# A minibinder for acetyl-coenzyme A thioesterase

The target was isoform 2 of acetyl-coenzyme A thioesterase.

Target sequence: MERPAPGEVVMSQAIQPAHATARGELSAGQLLKWIDTTACLAAEKHAGVSCVTASVDDIQFEETARVGQVITIKAKVTRAFSTSMEISIKVMVQDMLTGIEKLVSVAFSTFVAKPVGKEKIHLKPVTLLTEQDHVEHNLAAERRKVRLQHEDTFNNLMKESSKFDGQ

Starting binder: SNHPPSRERVRETAADLAADLSPKDQRLVLRISEQAFDAGKFPTEGKALLWIFKLARRVDRNAYKDANQ

Predicted starting complex, target first:
Amino acid sequence: MERPAPGEVVMSQAIQPAHATARGELSAGQLLKWIDTTACLAAEKHAGVSCVTASVDDIQFEETARVGQVITIKAKVTRAFSTSMEISIKVMVQDMLTGIEKLVSVAFSTFVAKPVGKEKIHLKPVTLLTEQDHVEHNLAAERRKVRLQHEDTFNNLMKESSKFDGQ
Amino acid sequence: SNHPPSRERVRETAADLAADLSPKDQRLVLRISEQAFDAGKFPTEGKALLWIFKLARRVDRNAYKDANQ
């Protein structure tokens, strides 16, 4: 049995009919909610305070999951950037009758620590124990550069839609 | 999946993914999602789902920032 990495949060869920489409496949919406929840827990474990999702990178789902299988989601902080941090998320599905395990996705999201009172919370750095930790830490910085270069398409849409809310 | 969503599917998706938000913010997610649908932004249900999920999380973050000012 593999031990969780320091700071890693693990969530496992048996897939029930309520989580699935009529075809018995785990709904992508349900999976996204579990990913966000697990990532938030990892962020809060690192920060010691409540956190909120700042952004989610595009996600590719390489496999489907079905009723009767088990989804396992592992999330950890790859890098802290002051008041925000990157979370990496790995999603596996396992068929319990065969024991076969498959990679569903690797995803990345950014979380920010909520202030306590009026003071911003500055995050402690991630402890880097292995060469892989260093690799992931460096890659997190590169992904952040790409994120910061993109225009925020939602800001314009949110402003336009708010104009119509005031009837 | 690989099919474009219907308008009703977009509405269902928005309601589901924004259910944890205030009523005002749920209406915002729905309105923006329908505007994106009307603009032809969703070539597949999968892309609509991810886009609406990201939108709901961004609306949630903005509501938090507004409440703390």

The structures, and whether each swap strengthened, weakened or preserved binding, all came from computation rather than measurement.

## 1. Leu17Glu

Leu17, on the binder's first helix, only grazed target Gly29 and Lys33. Predicted affinity with Leu17Glu was severely compromised, so the starting binder remained the working design.

The glutamate made the same faint contacts, but the neighbouring binder Asp16 lost its salt bridge to target Lys33, and contacts shifted along the binder's third helix. A charge may have been costly here, or the leucine may have helped hold the binder's helices together.

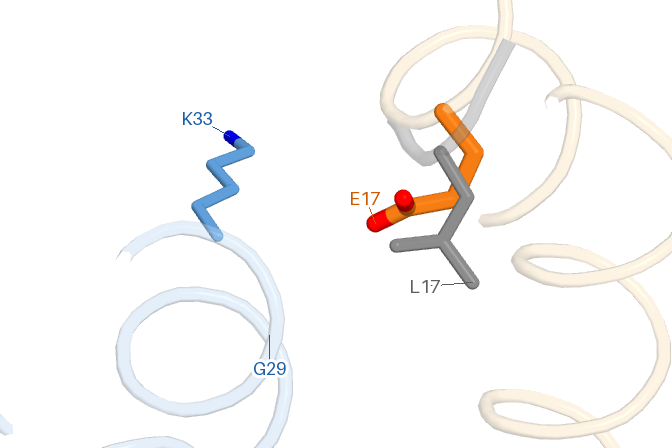
Binder swap Leu17Glu, with the old side chain in gray, the new one in orange, and target Gly29 and Lys33 in blue. Only one of the repeated predictions is pictured each time, with dashes for its possible hydrogen bonds; the text goes by what most predictions agree on, which may be fewer bonds.

## 2. Leu50Tyr

Leu50, on the binder's third helix, lay against target loop residues Asp58 and Ile59. With Leu50Tyr, the computed affinity fell steeply, and the leucine stayed.

The tyrosine hydrogen-bonded to the target backbone at Val56, Asp57 and Asp58, and to the Asp58 side chain. Meanwhile, the salt bridges from binder Lys54 to target Asp58 and from binder Arg58 to target Asp152 disappeared. The new bonds probably could not repay the cost of fitting a large, polar-tipped ring into a leucine-sized space.

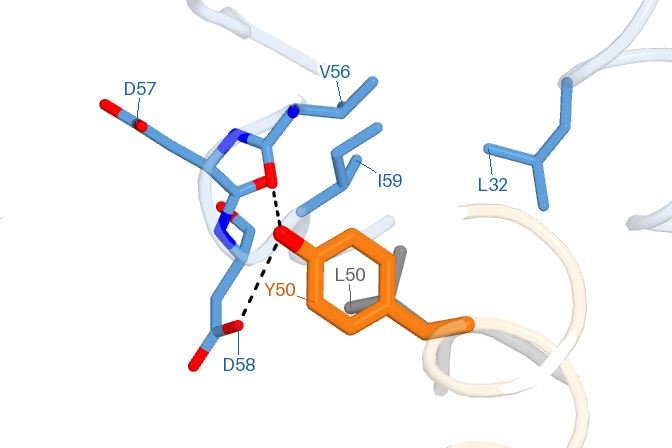
Leu50Tyr beside target Leu32, Val56, Asp57, Asp58 and Ile59.

## 3. Gln35Arg

Gln35, on the binder's second helix, formed a hydrogen bond with target Ser161. Given Gln35Arg, the binder was expected to bind about as well as before, and the swap was not kept.

Arginine made a hydrogen bond to the same serine. Either long polar side chain apparently served, and the added charge brought no evident benefit.

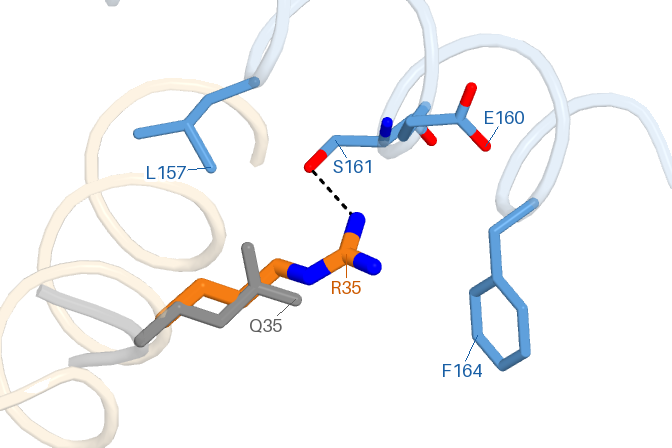
Gln35Arg with target Leu157, Glu160, Ser161 and Phe164.

## 4. Arg58Lys

From the third helix, binder Arg58 engaged a target helix, forming a salt bridge with Asp152, hydrogen-bonding to Asn155 and leaning on Phe154 and Met158. Modelled affinity was reduced by Arg58Lys, so the arginine was retained.

Lysine paired with target Glu151 instead and still touched Met158, but gave up Asp152, Asn155 and Phe154. Positive charge alone seemed insufficient. Arginine's flat guanidinium group offers a packing surface and a spread of hydrogen-bond donors that lysine's amine cannot match.

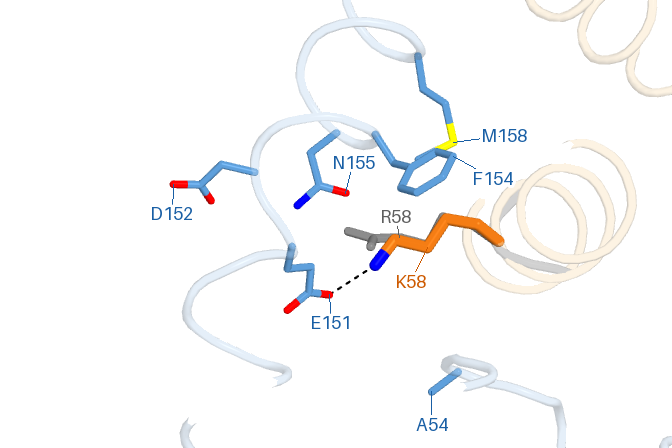
Arg58Lys among target Glu151, Asp152, Phe154, Asn155 and Met158.

## 5. Arg57Val

Binder Arg57, also on the third helix, rested against Thr53 in a target strand. With Arg57Val, predicted affinity dropped sharply, and the working design stood.

Valine still reached Thr53, so the local contact did not explain the drop. Elsewhere, binder Ile32, Arg58 and Asn62 lost their contacts with target Leu157, Asp152 and Met158, respectively. Valine is beta-branched and a poorer helix former than arginine, and it may have unsettled the helix that supplied most of the interface.

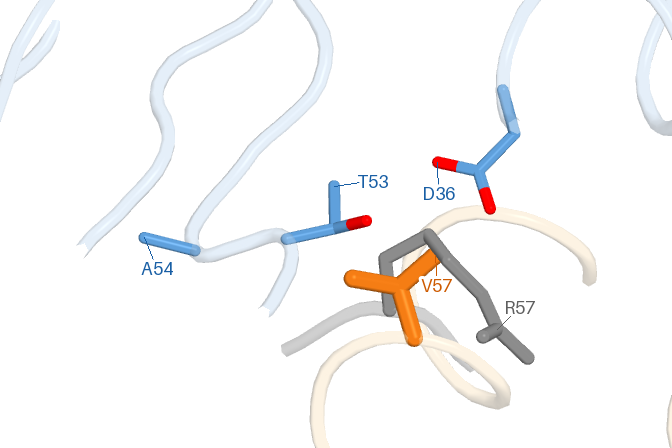
Arg57Val near target Asp36, Thr53 and Ala54.

## 6. Arg61Phe

One turn further along, binder Arg61 touched Ala54 on the same target strand. Given Arg61Phe, the binder was predicted to bind far better, and this variant became the working design.

The ring kept the Ala54 contact and spread across target Val52, Thr53 and Val112. These strand residues formed a largely nonpolar patch, which phenylalanine could presumably cover without the cost of stripping water from a charged group.

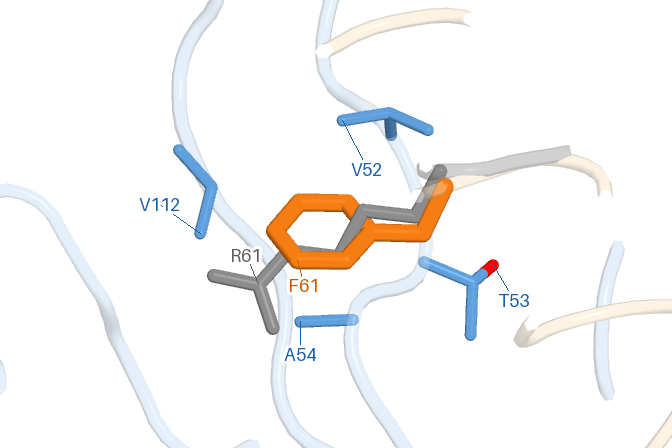
Arg61Phe against target Val52, Thr53, Ala54 and Val112.

## 7. Lys54Phe

Binder Lys54, on the third helix, lay against target Val56 and Phe154 and formed a salt bridge with target Asp58. Predicted affinity with Lys54Phe was badly compromised, and the swap was dropped.

The complex could not be modelled reliably, leaving no new contacts to interpret. A rigid, nonpolar ring was plausibly a poor replacement for a flexible chain that could run past hydrophobic residues and end in a positive charge near an acidic loop.

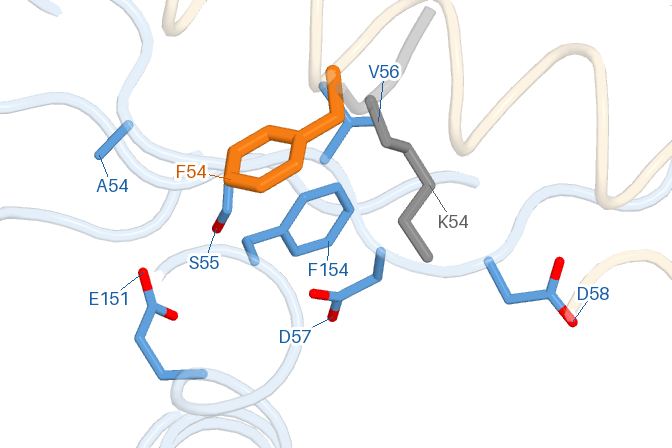
Lys54Phe with target Val56, Asp57, Asp58, Glu151 and Phe154.

## 8. Phe53Arg

The adjacent binder residue, Phe53, contacted Leu32 and Asp36 on a target helix and Val56 on a target strand. With Phe53Arg, computed affinity plunged, so the phenylalanine remained.

Again, no trustworthy placement of the binder emerged. Although Asp36 offered a possible charge partner, the result suggested that hydrophobic packing against Leu32 and Val56 mattered more at this position.

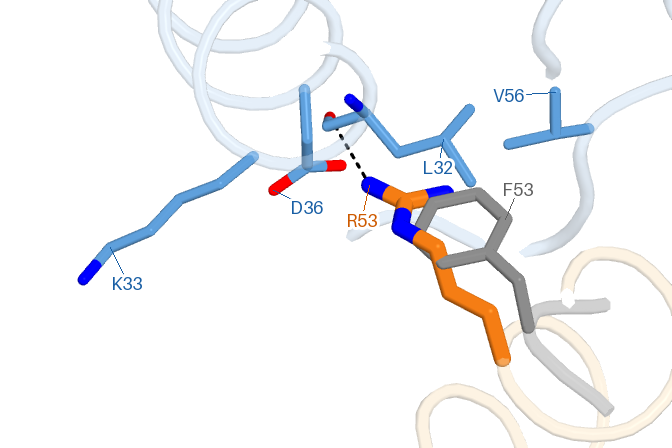
Phe53Arg beside target Leu32, Lys33, Asp36 and Val56.

## 9. Phe61Ile

In the working design, binder Phe61 covered target Val52, Thr53, Ala54 and Val112. Given Phe61Ile, the binder was expected to bind less well, and the ring was kept.

Isoleucine held on to Val52 and Ala54 but missed Thr53 and Val112, and binder Tyr64 also lost contact with target Val52. Hydrophobicity alone was apparently not enough, and the patch seemed to reward the reach and breadth of the ring.

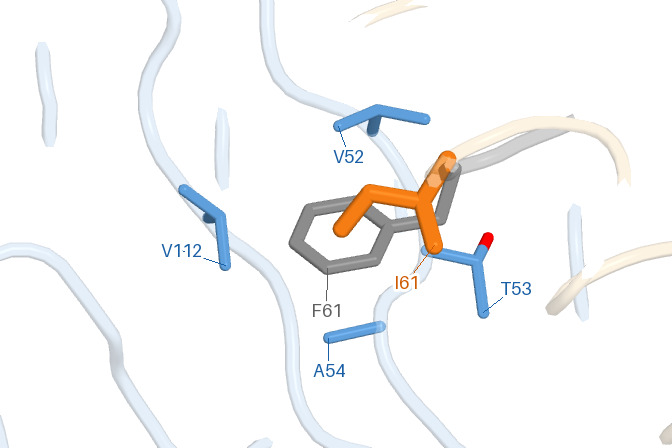
Phe61Ile with target Val52, Thr53, Ala54 and Val112.

## 10. Leu50Tyr

Leu50Tyr came up again, now in the design carrying Phe61, where binder Leu50 still met target Asp58 and Ile59. Modelled affinity was once more severely compromised, and the working design did not change.

Tyrosine hydrogen-bonded to the backbone of target Asp57 and Asp58 and to the Asp58 side chain. Binder Arg57 gained a salt bridge to target Asp36, while binder Arg31 lost a hydrogen bond to the backbone of target Ser161. This time binder Lys54 kept its salt bridge but came away from target Val56. Losing that bridge therefore could not explain both results, and a poor fit of the ring seemed the likelier common cause.

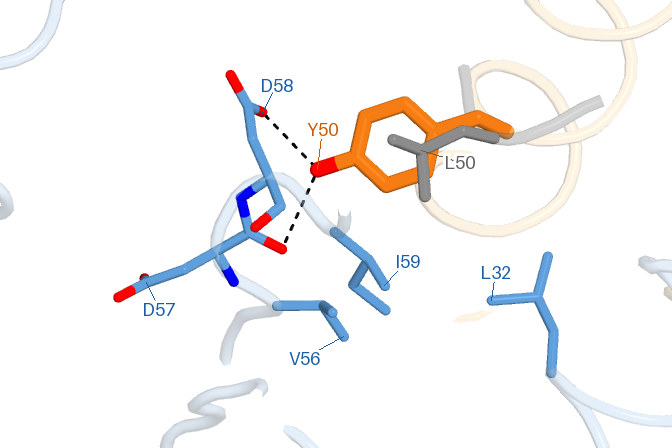
Leu50Tyr alongside target Leu32 and the stretch from Val56 to Ile59.

## 11. Lys54Arg

Lys54Arg replaced the binder lysine that touched target Val56 and Phe154 and paired with target Asp58. With this swap, predicted affinity stayed about where it was, and lysine was carried forward.

Arginine lay along target Val56, Asp57, Asp58 and Phe154, and hydrogen-bonded to the Val56 backbone in place of making the salt bridge. Taken with Lys54Phe, this suggested that the position suited a long, flexible, positive side chain without requiring that particular ion pair.

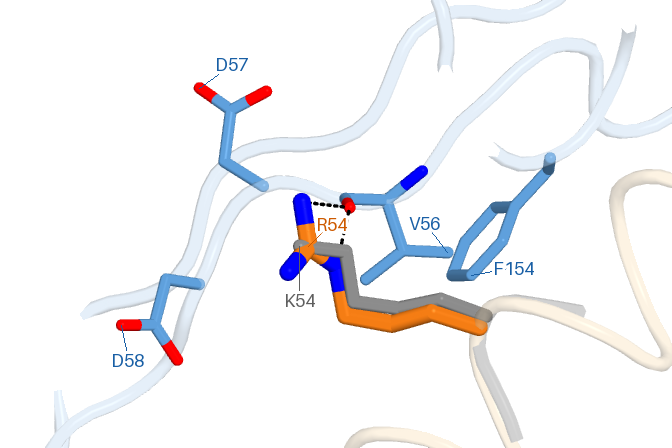
Lys54Arg among target Val56, Asp57, Asp58 and Phe154.

## 12. Trp51Phe

Trp51, on the binder's third helix, sat against Phe154 and Leu157 of a target helix. Given Trp51Phe, the binder was predicted to hold the target more weakly, so tryptophan stayed.

Phenylalanine reached both residues. Binder Leu49 lost contact with target Gly29, however, and binder Arg58 moved its salt bridge from target Asp152 to Glu151. The smaller ring probably filled the space less completely and let the helix settle differently.

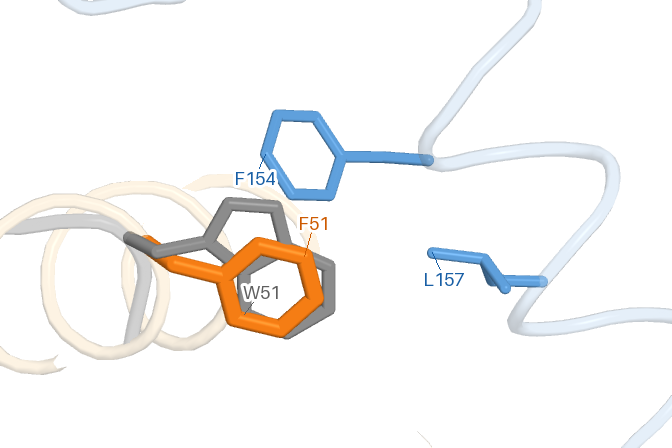
Trp51Phe next to target Phe154 and Leu157.

## 13. Leu49Ala

Early in the third helix, binder Leu49 contacted Ala28, Gly29 and Leu32 on a target helix. Computed affinity was improved by Leu49Ala, which joined Phe61 in the working design.

Alanine touched only Ala28, but binder Leu17, Leu28 and Leu50 gained contacts with target Lys33, Met158 and Leu32, respectively. Other contacts lapsed, namely those of binder Arg58 and Asn62 with target Met158 and of binder Phe61 with target Thr53. The leucine may have acted as a wedge, so that trimming it let the binder seat more comfortably.

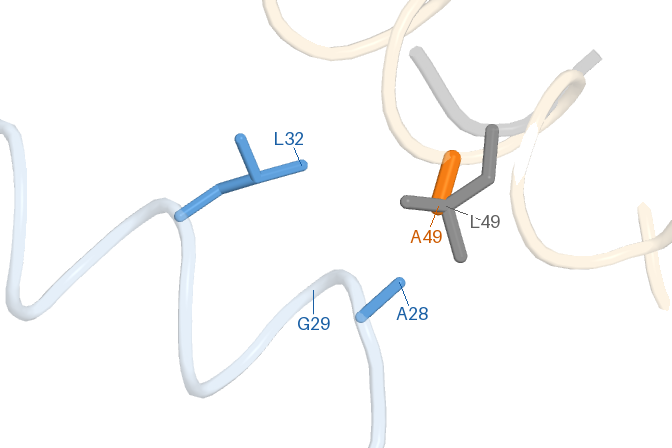
Leu49Ala facing target Ala28, Gly29 and Leu32.

## 14. Asp60His

Binder Asp60, on the third helix, made only glancing contact with target Val52. With Asp60His, modelled affinity was essentially unchanged, and the aspartate was retained.

Histidine likewise just brushed Val52. The position probably lay too near the rim for either the lost charge or the added ring to matter.

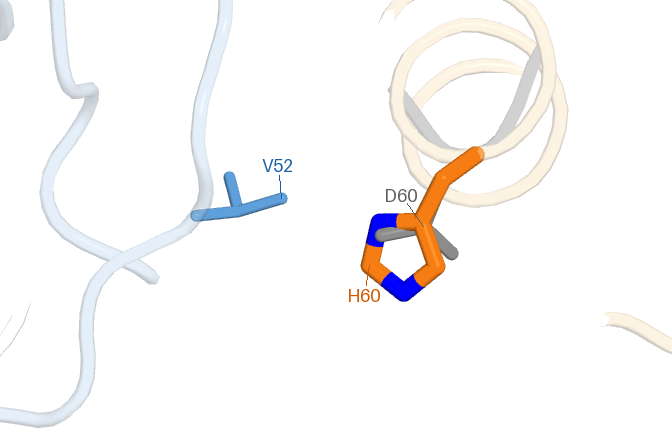
Asp60His near target Val52.

## 15. Leu28Val

Leu28, on the binder's second helix, now leaned on target Met158. Given Leu28Val, the binder was expected to bind much as before, and the swap was not adopted.

The shorter valine scarcely reached Met158, while binder Arg58 regained contact with that methionine. Either one contact made up for the other, or the leucine had contributed little.

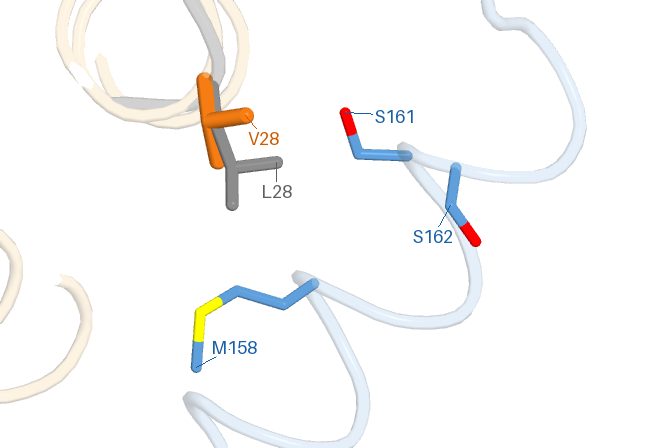
Leu28Val with target Met158, Ser161 and Ser162.

## 16. Leu28Met

Leu28Met put a longer, unbranched chain where the same binder leucine met target Met158. Predicted affinity was effectively unaltered, so Leu28 stayed.

The new methionine touched target Met158 and Ser162, and binder Arg58 again returned to Met158. Since neither shortening nor lengthening made a clear difference, this position appeared tolerant of different nonpolar side chains.

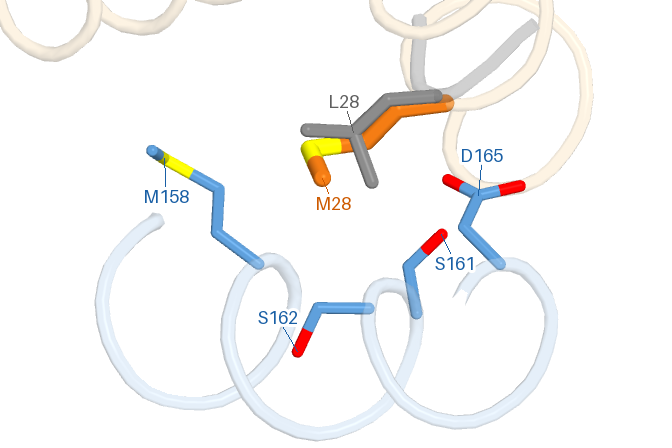
Leu28Met beside target Met158, Ser161, Ser162 and Asp165.

## 17. Phe61Gln

At this stage, binder Phe61 lay over target Val52, Ala54 and Val112. With Phe61Gln, computed affinity fell, and the working design kept its phenylalanine.

Glutamine contacted only Ala54, and binder Tyr64 lost its hold on target Val52. Like arginine and isoleucine, glutamine did not engage Val112, which supported the idea that this patch suited a broad, nonpolar side chain.

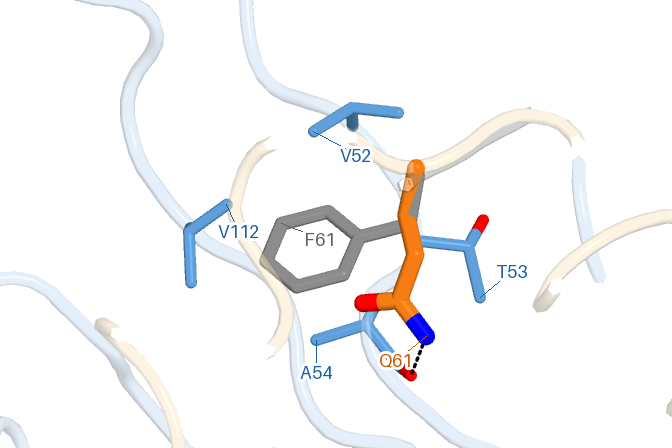
Phe61Gln against target Val52, Thr53, Ala54 and Val112.

## The resulting design

The best design was the starting binder with Arg61Phe + Leu49Ala. It was predicted to bind far better than the start, and its interface was modelled with confidence.

Final binder: SNHPPSRERVRETAADLAADLSPKDQRLVLRISEQAFDAGKFPTEGKAALWIFKLARRVDFNAYKDANQ

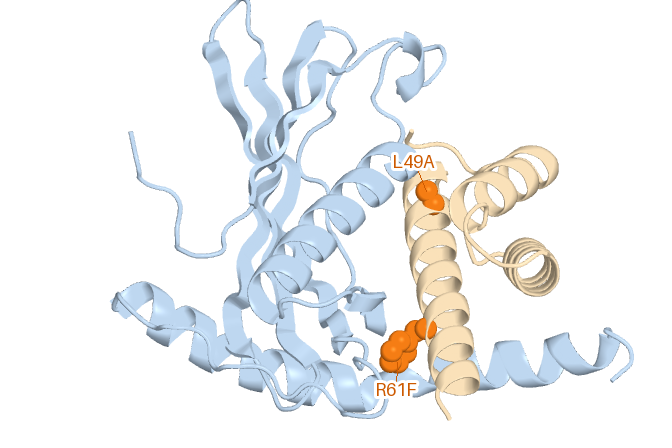
The whole final complex, with the target in pale blue, the binder in pale orange, and the side chains from Arg61Phe + Leu49Ala as orange spheres.

## What this target wanted from a binder

The predictions favored an interface carried by the binder's third helix, with nonpolar side chains sized to each site. Aromatic rings did best at Phe61, over target Val52, Ala54 and Val112, at Phe53, against target Leu32 and Val56, and at Trp51, against target Phe154 and Leu157. Leucine suited position 50, beside target Ile59, and a small alanine suited position 49, opposite target Ala28.

Long, positive side chains were favored along the same helix: lysine or arginine at position 54, near target Asp58, and arginine at positions 57 and 58, by target Thr53 and Phe154, respectively. Binder positions 28, 35 and 60 tolerated the swaps tried without a predicted gain.

On the binder, the predictions argued against putting a charge in place of Leu17 or Phe53, tyrosine at 50, phenylalanine at 54 or valine at 57. They also disfavored shrinking Trp51, exchanging Arg58 for lysine and giving up the ring at 61. Fit appeared to matter more than added contacts, since Tyr50 made new hydrogen bonds yet lowered predicted affinity, whereas Ala49 touched less of the target and raised it.